# Nanobody mutations against a PUA domain-containing protein

The target is a PUA domain-containing protein from Haloarculaceae.

Target sequence: MTDRELRGLRRSADYQFGRGAGATLFTPADDLEVTHTSSGRPRQVHDGDGRVVTYGNDGRFRLGPAGGTRLADGFAAPRHRVVVGDESEPFVREGRNVFAKFVQRADPELRPGDEVLVMHAEGTLLAVGRAELPGDGMGDFETGMAVKVRQGIEG

Starting nanobody, numbered sequentially: QVQLVESGGGLVQAGGSLRLSCAASGYTSSIRFVGWFRQAPGKEREGVAAMIIDDNELLYADSVKGRFTISRDKGKNTVYLQMDSLKPEDTATYYCAAVSIPGGGRGIYHWGQGTQVTVSS

All structures and binding outcomes here come from computation, not experiment.

## Binder loops CDR2 and CDR3

Q: The starting nanobody, our parent sequence, has no reliable pose on the target. What does G107E in CDR3 do?

A: It is expected to hurt. The pose remains uncertain, so contacts cannot explain why.

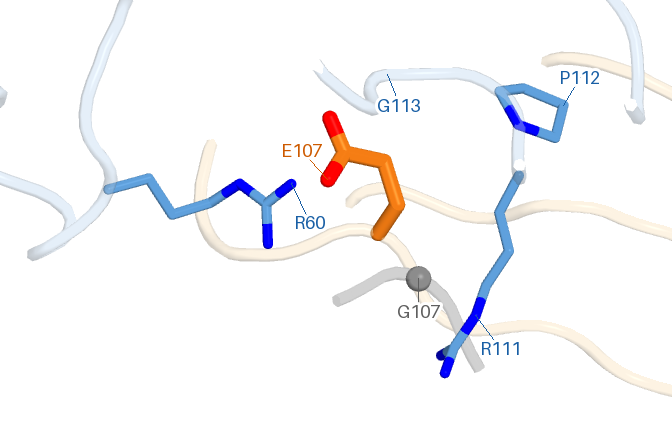
G107E near target R60, R111, P112 and G113, with the old side chain gray, the new one orange and target residues blue. Here and below, any dashes link polar atoms that lie close in one sampled model; a bond that most other predictions lack is treated as absent in the text.

Q: What about D55V in CDR2 with G107P, neither site having established contacts?

A: The candidate ranks lower and still lacks a dependable pose. Both replacements for G107 might restrict a flexible loop, but D55V could also contribute.

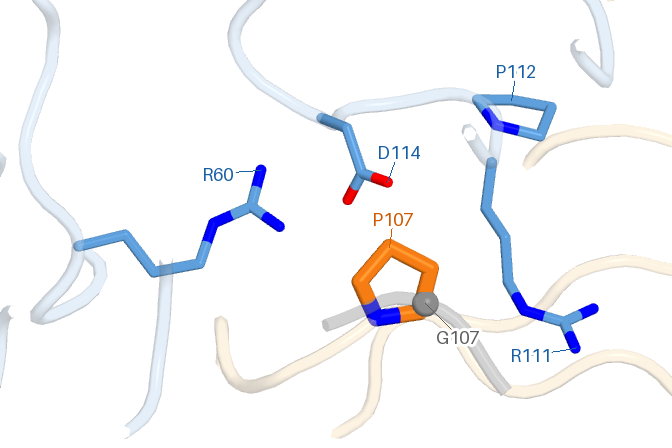
G107P near target R60, R111, P112 and D114.

Q: How do L59S in CDR2 and R106E in CDR3 fare in the same unsettled parent sequence?

A: They are predicted to be tolerated, with little change. Without a credible pose, this says little about either position.

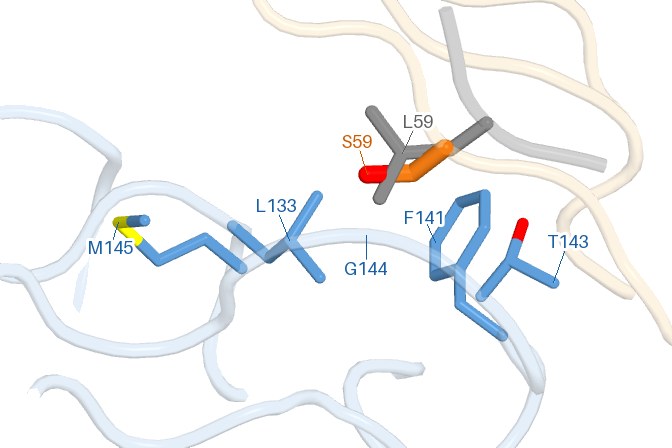
L59S near target L133, F141, T143, G144 and M145.

Q: D55 has no known partner. What if D55K reverses its charge?

A: The candidate outperforms the parent sequence by a wide margin in silico and replaces it. A confident pose appears, with K55 grazing target E132 and M145. Lysine probably suits the acidic E132 better than aspartate, which would be repelled.

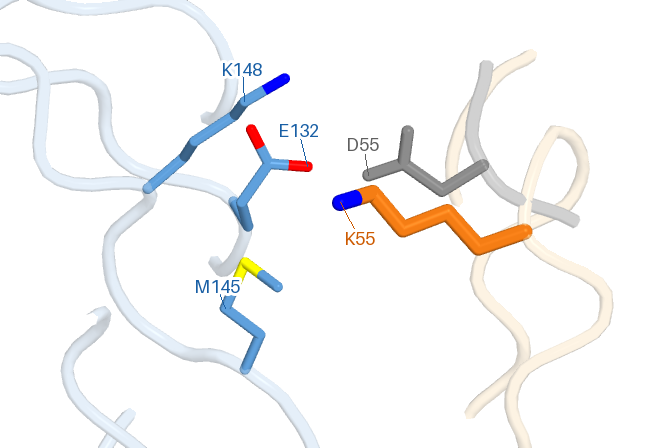
D55K near target E132, M145 and K148.

Q: Binder L59 now rests against target L133, F141, T143 and G144. Binder R106 forms a salt bridge with target D114 and a hydrogen bond to the E109 backbone, though it lies near the like charges of R60 and R111. What follows from L59Q with R106L?

A: The pair is predicted to be severely damaging, and the pose becomes unreliable. Glutamine may suit the hydrophobic patch poorly, and leucine cannot make arginine's polar bonds, but their effects are not separated.

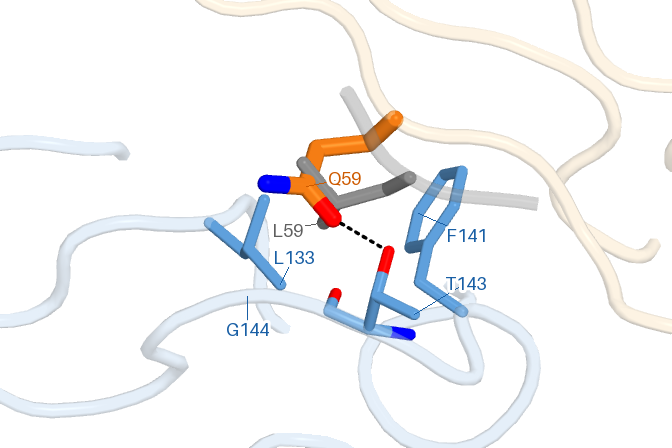
L59Q near target L133, F141, T143 and G144.

Q: Binder I52 sits against target L133. Does I52L, which shifts a side-chain branch, matter?

A: It is expected to help and is carried forward. L52 keeps that contact, while binder I101 gains one with target P112. Leucine's shape may seat the loops better.

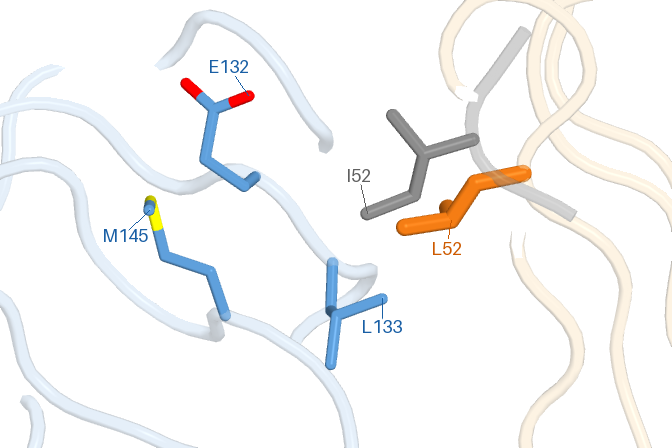
I52L near target E132, L133 and M145.

Q: Binder E57 only brushes target G144 and M145. What does E57T do?

A: It scores below the parent sequence. T57 has no lasting contact, binder F33 loses target L133, and binder L59 loses target T143. The glutamate may help position its neighbours.

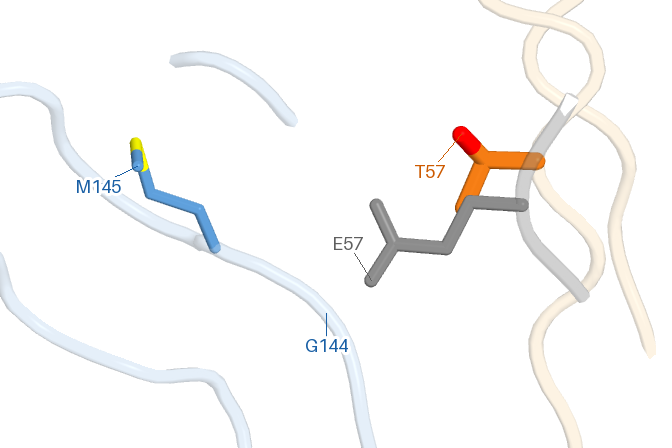
E57T near target G144 and M145.

Q: What if E57N alters that same light contact while Y109L replaces the CDR3 tyrosine lying against target R111 and P134?

A: The candidate ranks far lower, with no trustworthy pose. Losing an aromatic ring that stacks against proline could be costly, although losing E57 may also contribute.

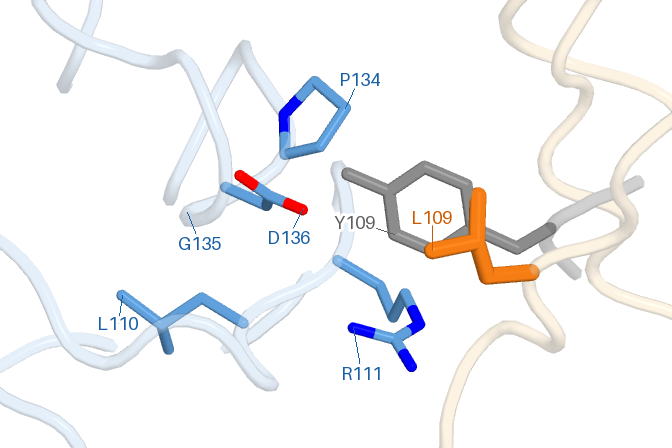
Y109L near target L110, R111, P134, G135 and D136.

## Positions in CDR1 and CDR3

Q: Neither V34 in CDR1 nor S100 in CDR3 consistently touches the target. How does V34M with S100G fare?

A: It underperforms in silico. Neither new residue engages the target, so contacts leave the result unexplained.

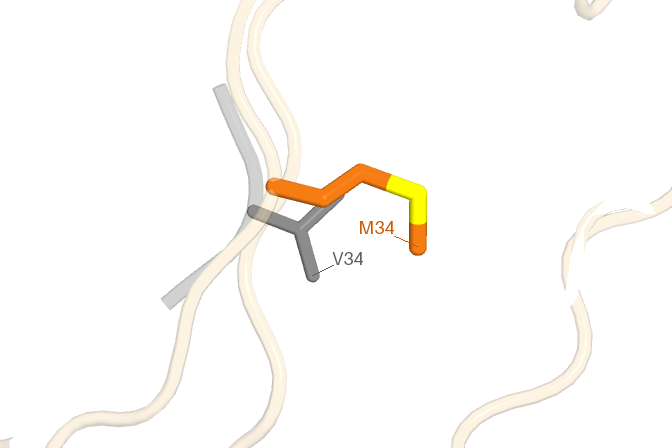
V34M, with no target residue close enough to draw.

Q: S29 in CDR1 also lacks a steady partner. What does S29D do?

A: The added negative charge is expected to hurt. D29 finds no partner either, and the cause is unclear.

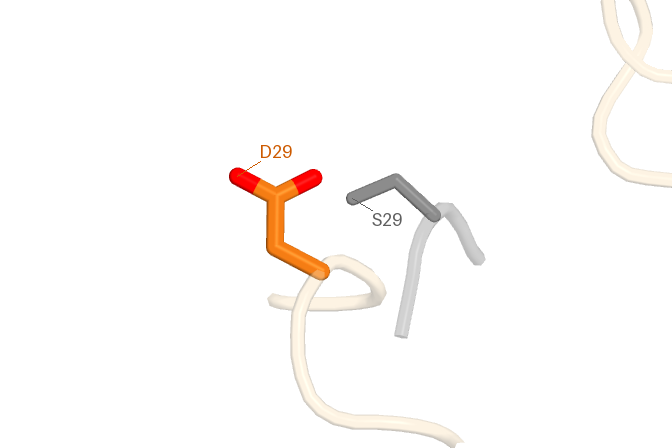
S29D, with no target residue close enough to draw.

Q: What about S100G with G104S, where binder G104 skims target D58 and R60?

A: The candidate ranks about level, and the parent sequence stays. G100 makes no stable contact and S104 grazes only D58, consistent with little changing at the interface.

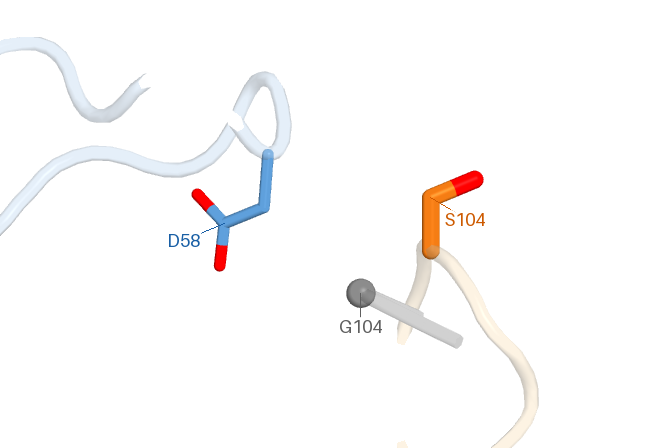
G104S near target D58, with the old binder laid onto the new pose.

## The CDR3 contact region and CDR2 edge

Q: Binder R106 contacts target R60 and R111, pairs with D114 and bonds to the E109 backbone. What does R106S do alone?

A: It is predicted to be damaging. S106 makes just a hydrogen bond to D114, and the backbone of binder G107 trades its bond to target R111 for one to P112. Here serine apparently cannot make up for the lost contacts.

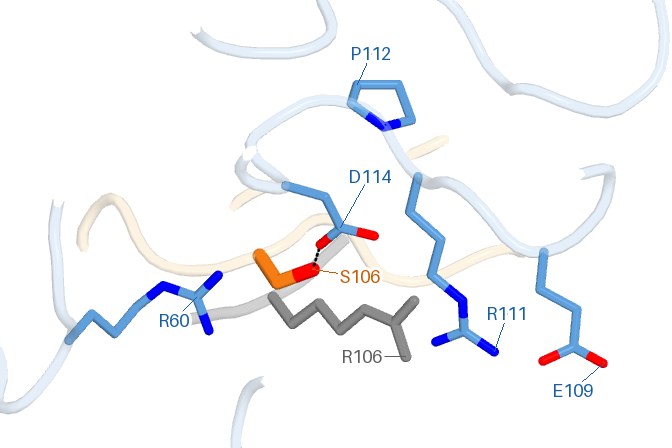
R106S near target R60, E109, R111, P112 and D114.

Q: What if E57T, at the light contact with target G144 and M145, joins S100G, at a site with none?

A: This candidate scores far below the parent sequence. Neither new residue holds a contact, binder I101 leaves target P112, and binder G107 loses its bond to target R111. Every candidate replacing E57 has now ranked lower, suggesting a supporting role for it.

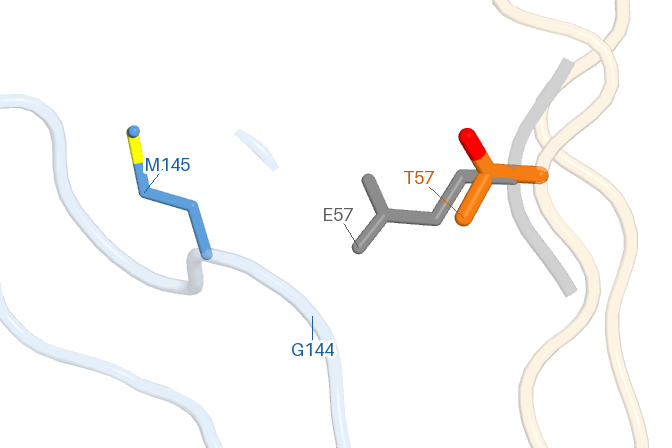
E57T near target G144 and M145.

Q: And S100G with R106S, changing the uninvolved serine and the arginine paired with target D114?

A: Together they are predicted to be advantageous, and both enter the parent sequence. S106 has no steady contact, but G100 grazes target R111 and binder V99 gains target P134. Since R106S alone ranked lower, glycine may let the loop rearrange so that the arginine becomes dispensable.

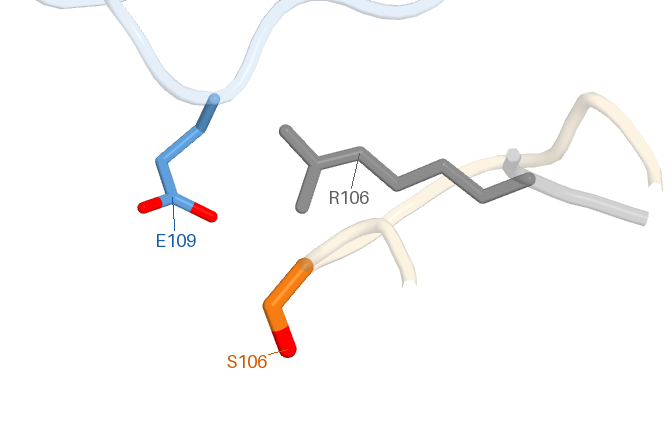
R106S near target E109, with the old binder laid onto the new pose.

## The aromatic contacts

Q: Binder F33 lies against target L133 and P134. Binder Y109 also touches P134 and hydrogen-bonds to the target backbone at P108, L110 and G135. What happens with F33L and Y109R?

A: The candidate underperforms badly in silico. L33 keeps only P134, R109 keeps only the L110 bond, and binder L59 loses target G144. Flat rings probably cover this surface better, though neither mutation is tested alone.

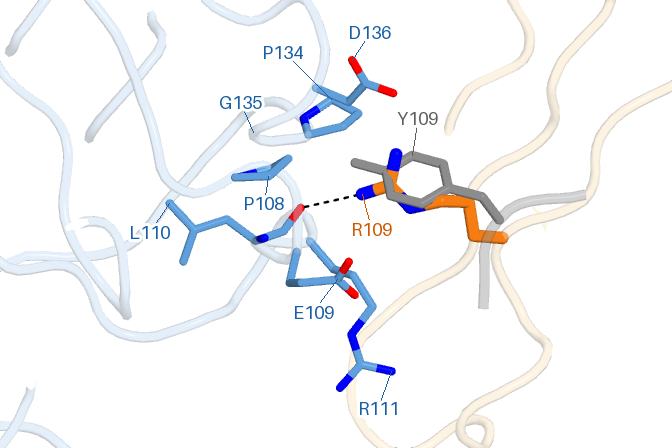
Y109R near target P108, E109, L110, R111, P134, G135 and D136.

## The periphery of CDR3 and CDR2

Q: Binder G100 brushes target R111, while G105 has no regular partner. What do G100S and G105S do?

A: They are expected to hurt. S100 loses that touch, S105 grazes target R60, and binder S106 regains its bond to target D114. The loop may be reverting to the arrangement seen with R106S alone, though G105S could also matter.

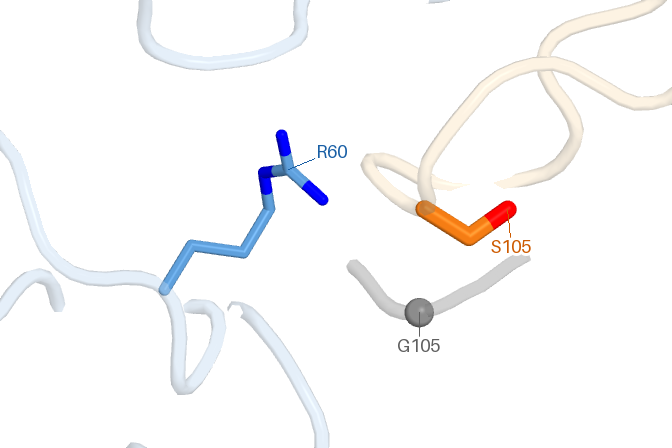
G105S near target R60.

Q: Binder I101 and G104 now have no persistent contacts. How does I101S with G104S fare?

A: It ranks higher and becomes the parent sequence. S101 lightly touches target P112, S104 stays free, and binder F33 gains target F141. Shedding an unused hydrophobic side chain may help the loop settle, but the credit cannot be divided.

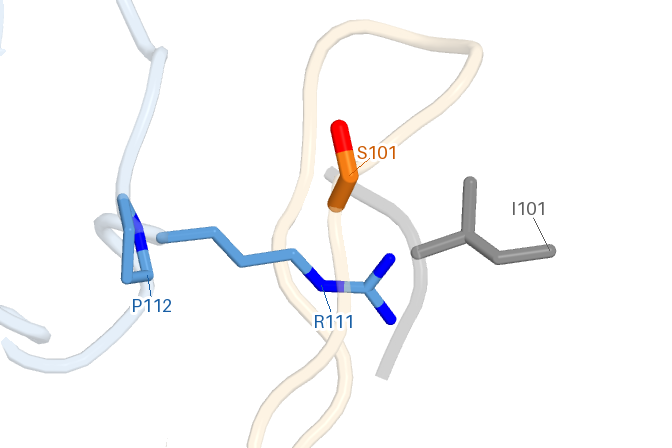
I101S near target R111 and P112.

Q: L58 in CDR2 skims target T143, and I108 in CDR3 leans on target R111. What follows from L58S with I108A?

A: The candidate scores above the parent sequence, and both mutations are kept. S58 still grazes T143, while A108 has no steady contact. The contacts do not explain the gain, though less bulk at the rim may ease the fit.

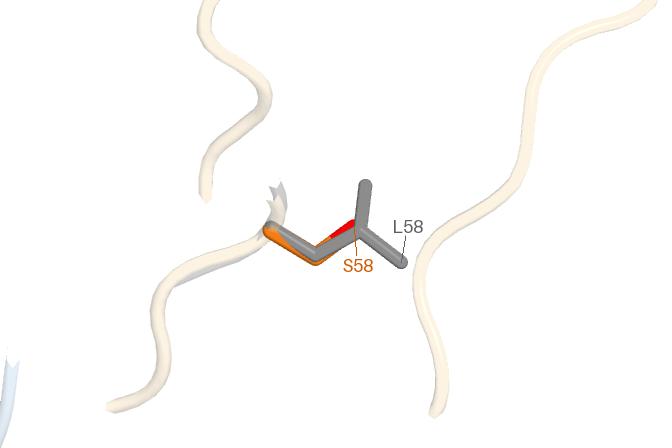
L58S, with no target residue close enough to draw.

## What this target wants

That candidate is the best overall and ranks far above the start, with a confidently predicted interface. It carries I52L, D55K, L58S, S100G, I101S, G104S, R106S and I108A.

Final sequence: QVQLVESGGGLVQAGGSLRLSCAASGYTSSIRFVGWFRQAPGKEREGVAAMLIDKNESLYADSVKGRFTISRDKGKNTVYLQMDSLKPEDTATYYCAAVGSPGSGSGAYHWGQGTQVTVSS

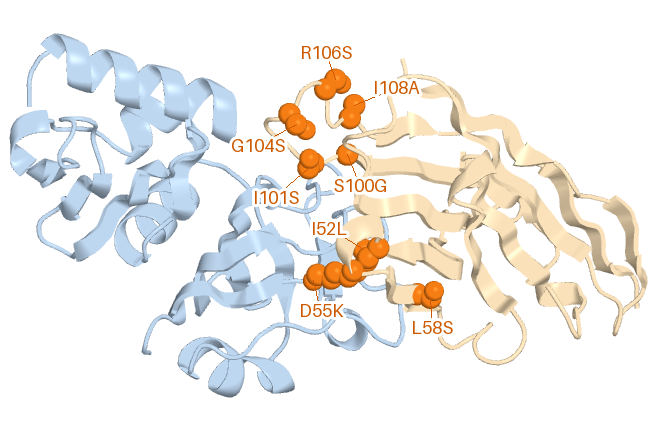
The final complex, with the target pale blue, the binder pale orange and side chains that differ from the start as orange spheres.

The predictions favor hydrophobic cover for target L133, P134 and F141, supplied by binder F33, A50, L52 and L59. Binder V99 and P102 extend the packing across target R111 to D114, with R32 against P112. Binder Y109 provides a ring against target P134 and hydrogen bonds to the surrounding backbone.

They also favor positive residues facing the target's acids: binder K55 forms a salt bridge with E132, and framework R45 with D136. The backbones of binder G47 and Y60 bond to target D140 and E142, although binder D62 sits near the like charge of E142.

Around these anchors, the computed results favor small side chains, with G100 and S106 taken together. They argue against an acid at binder position 55 or 29 and against replacing E57. Losing F33 or Y109, or replacing L59 in the docked pose, also looks risky, though that evidence comes only from paired mutations.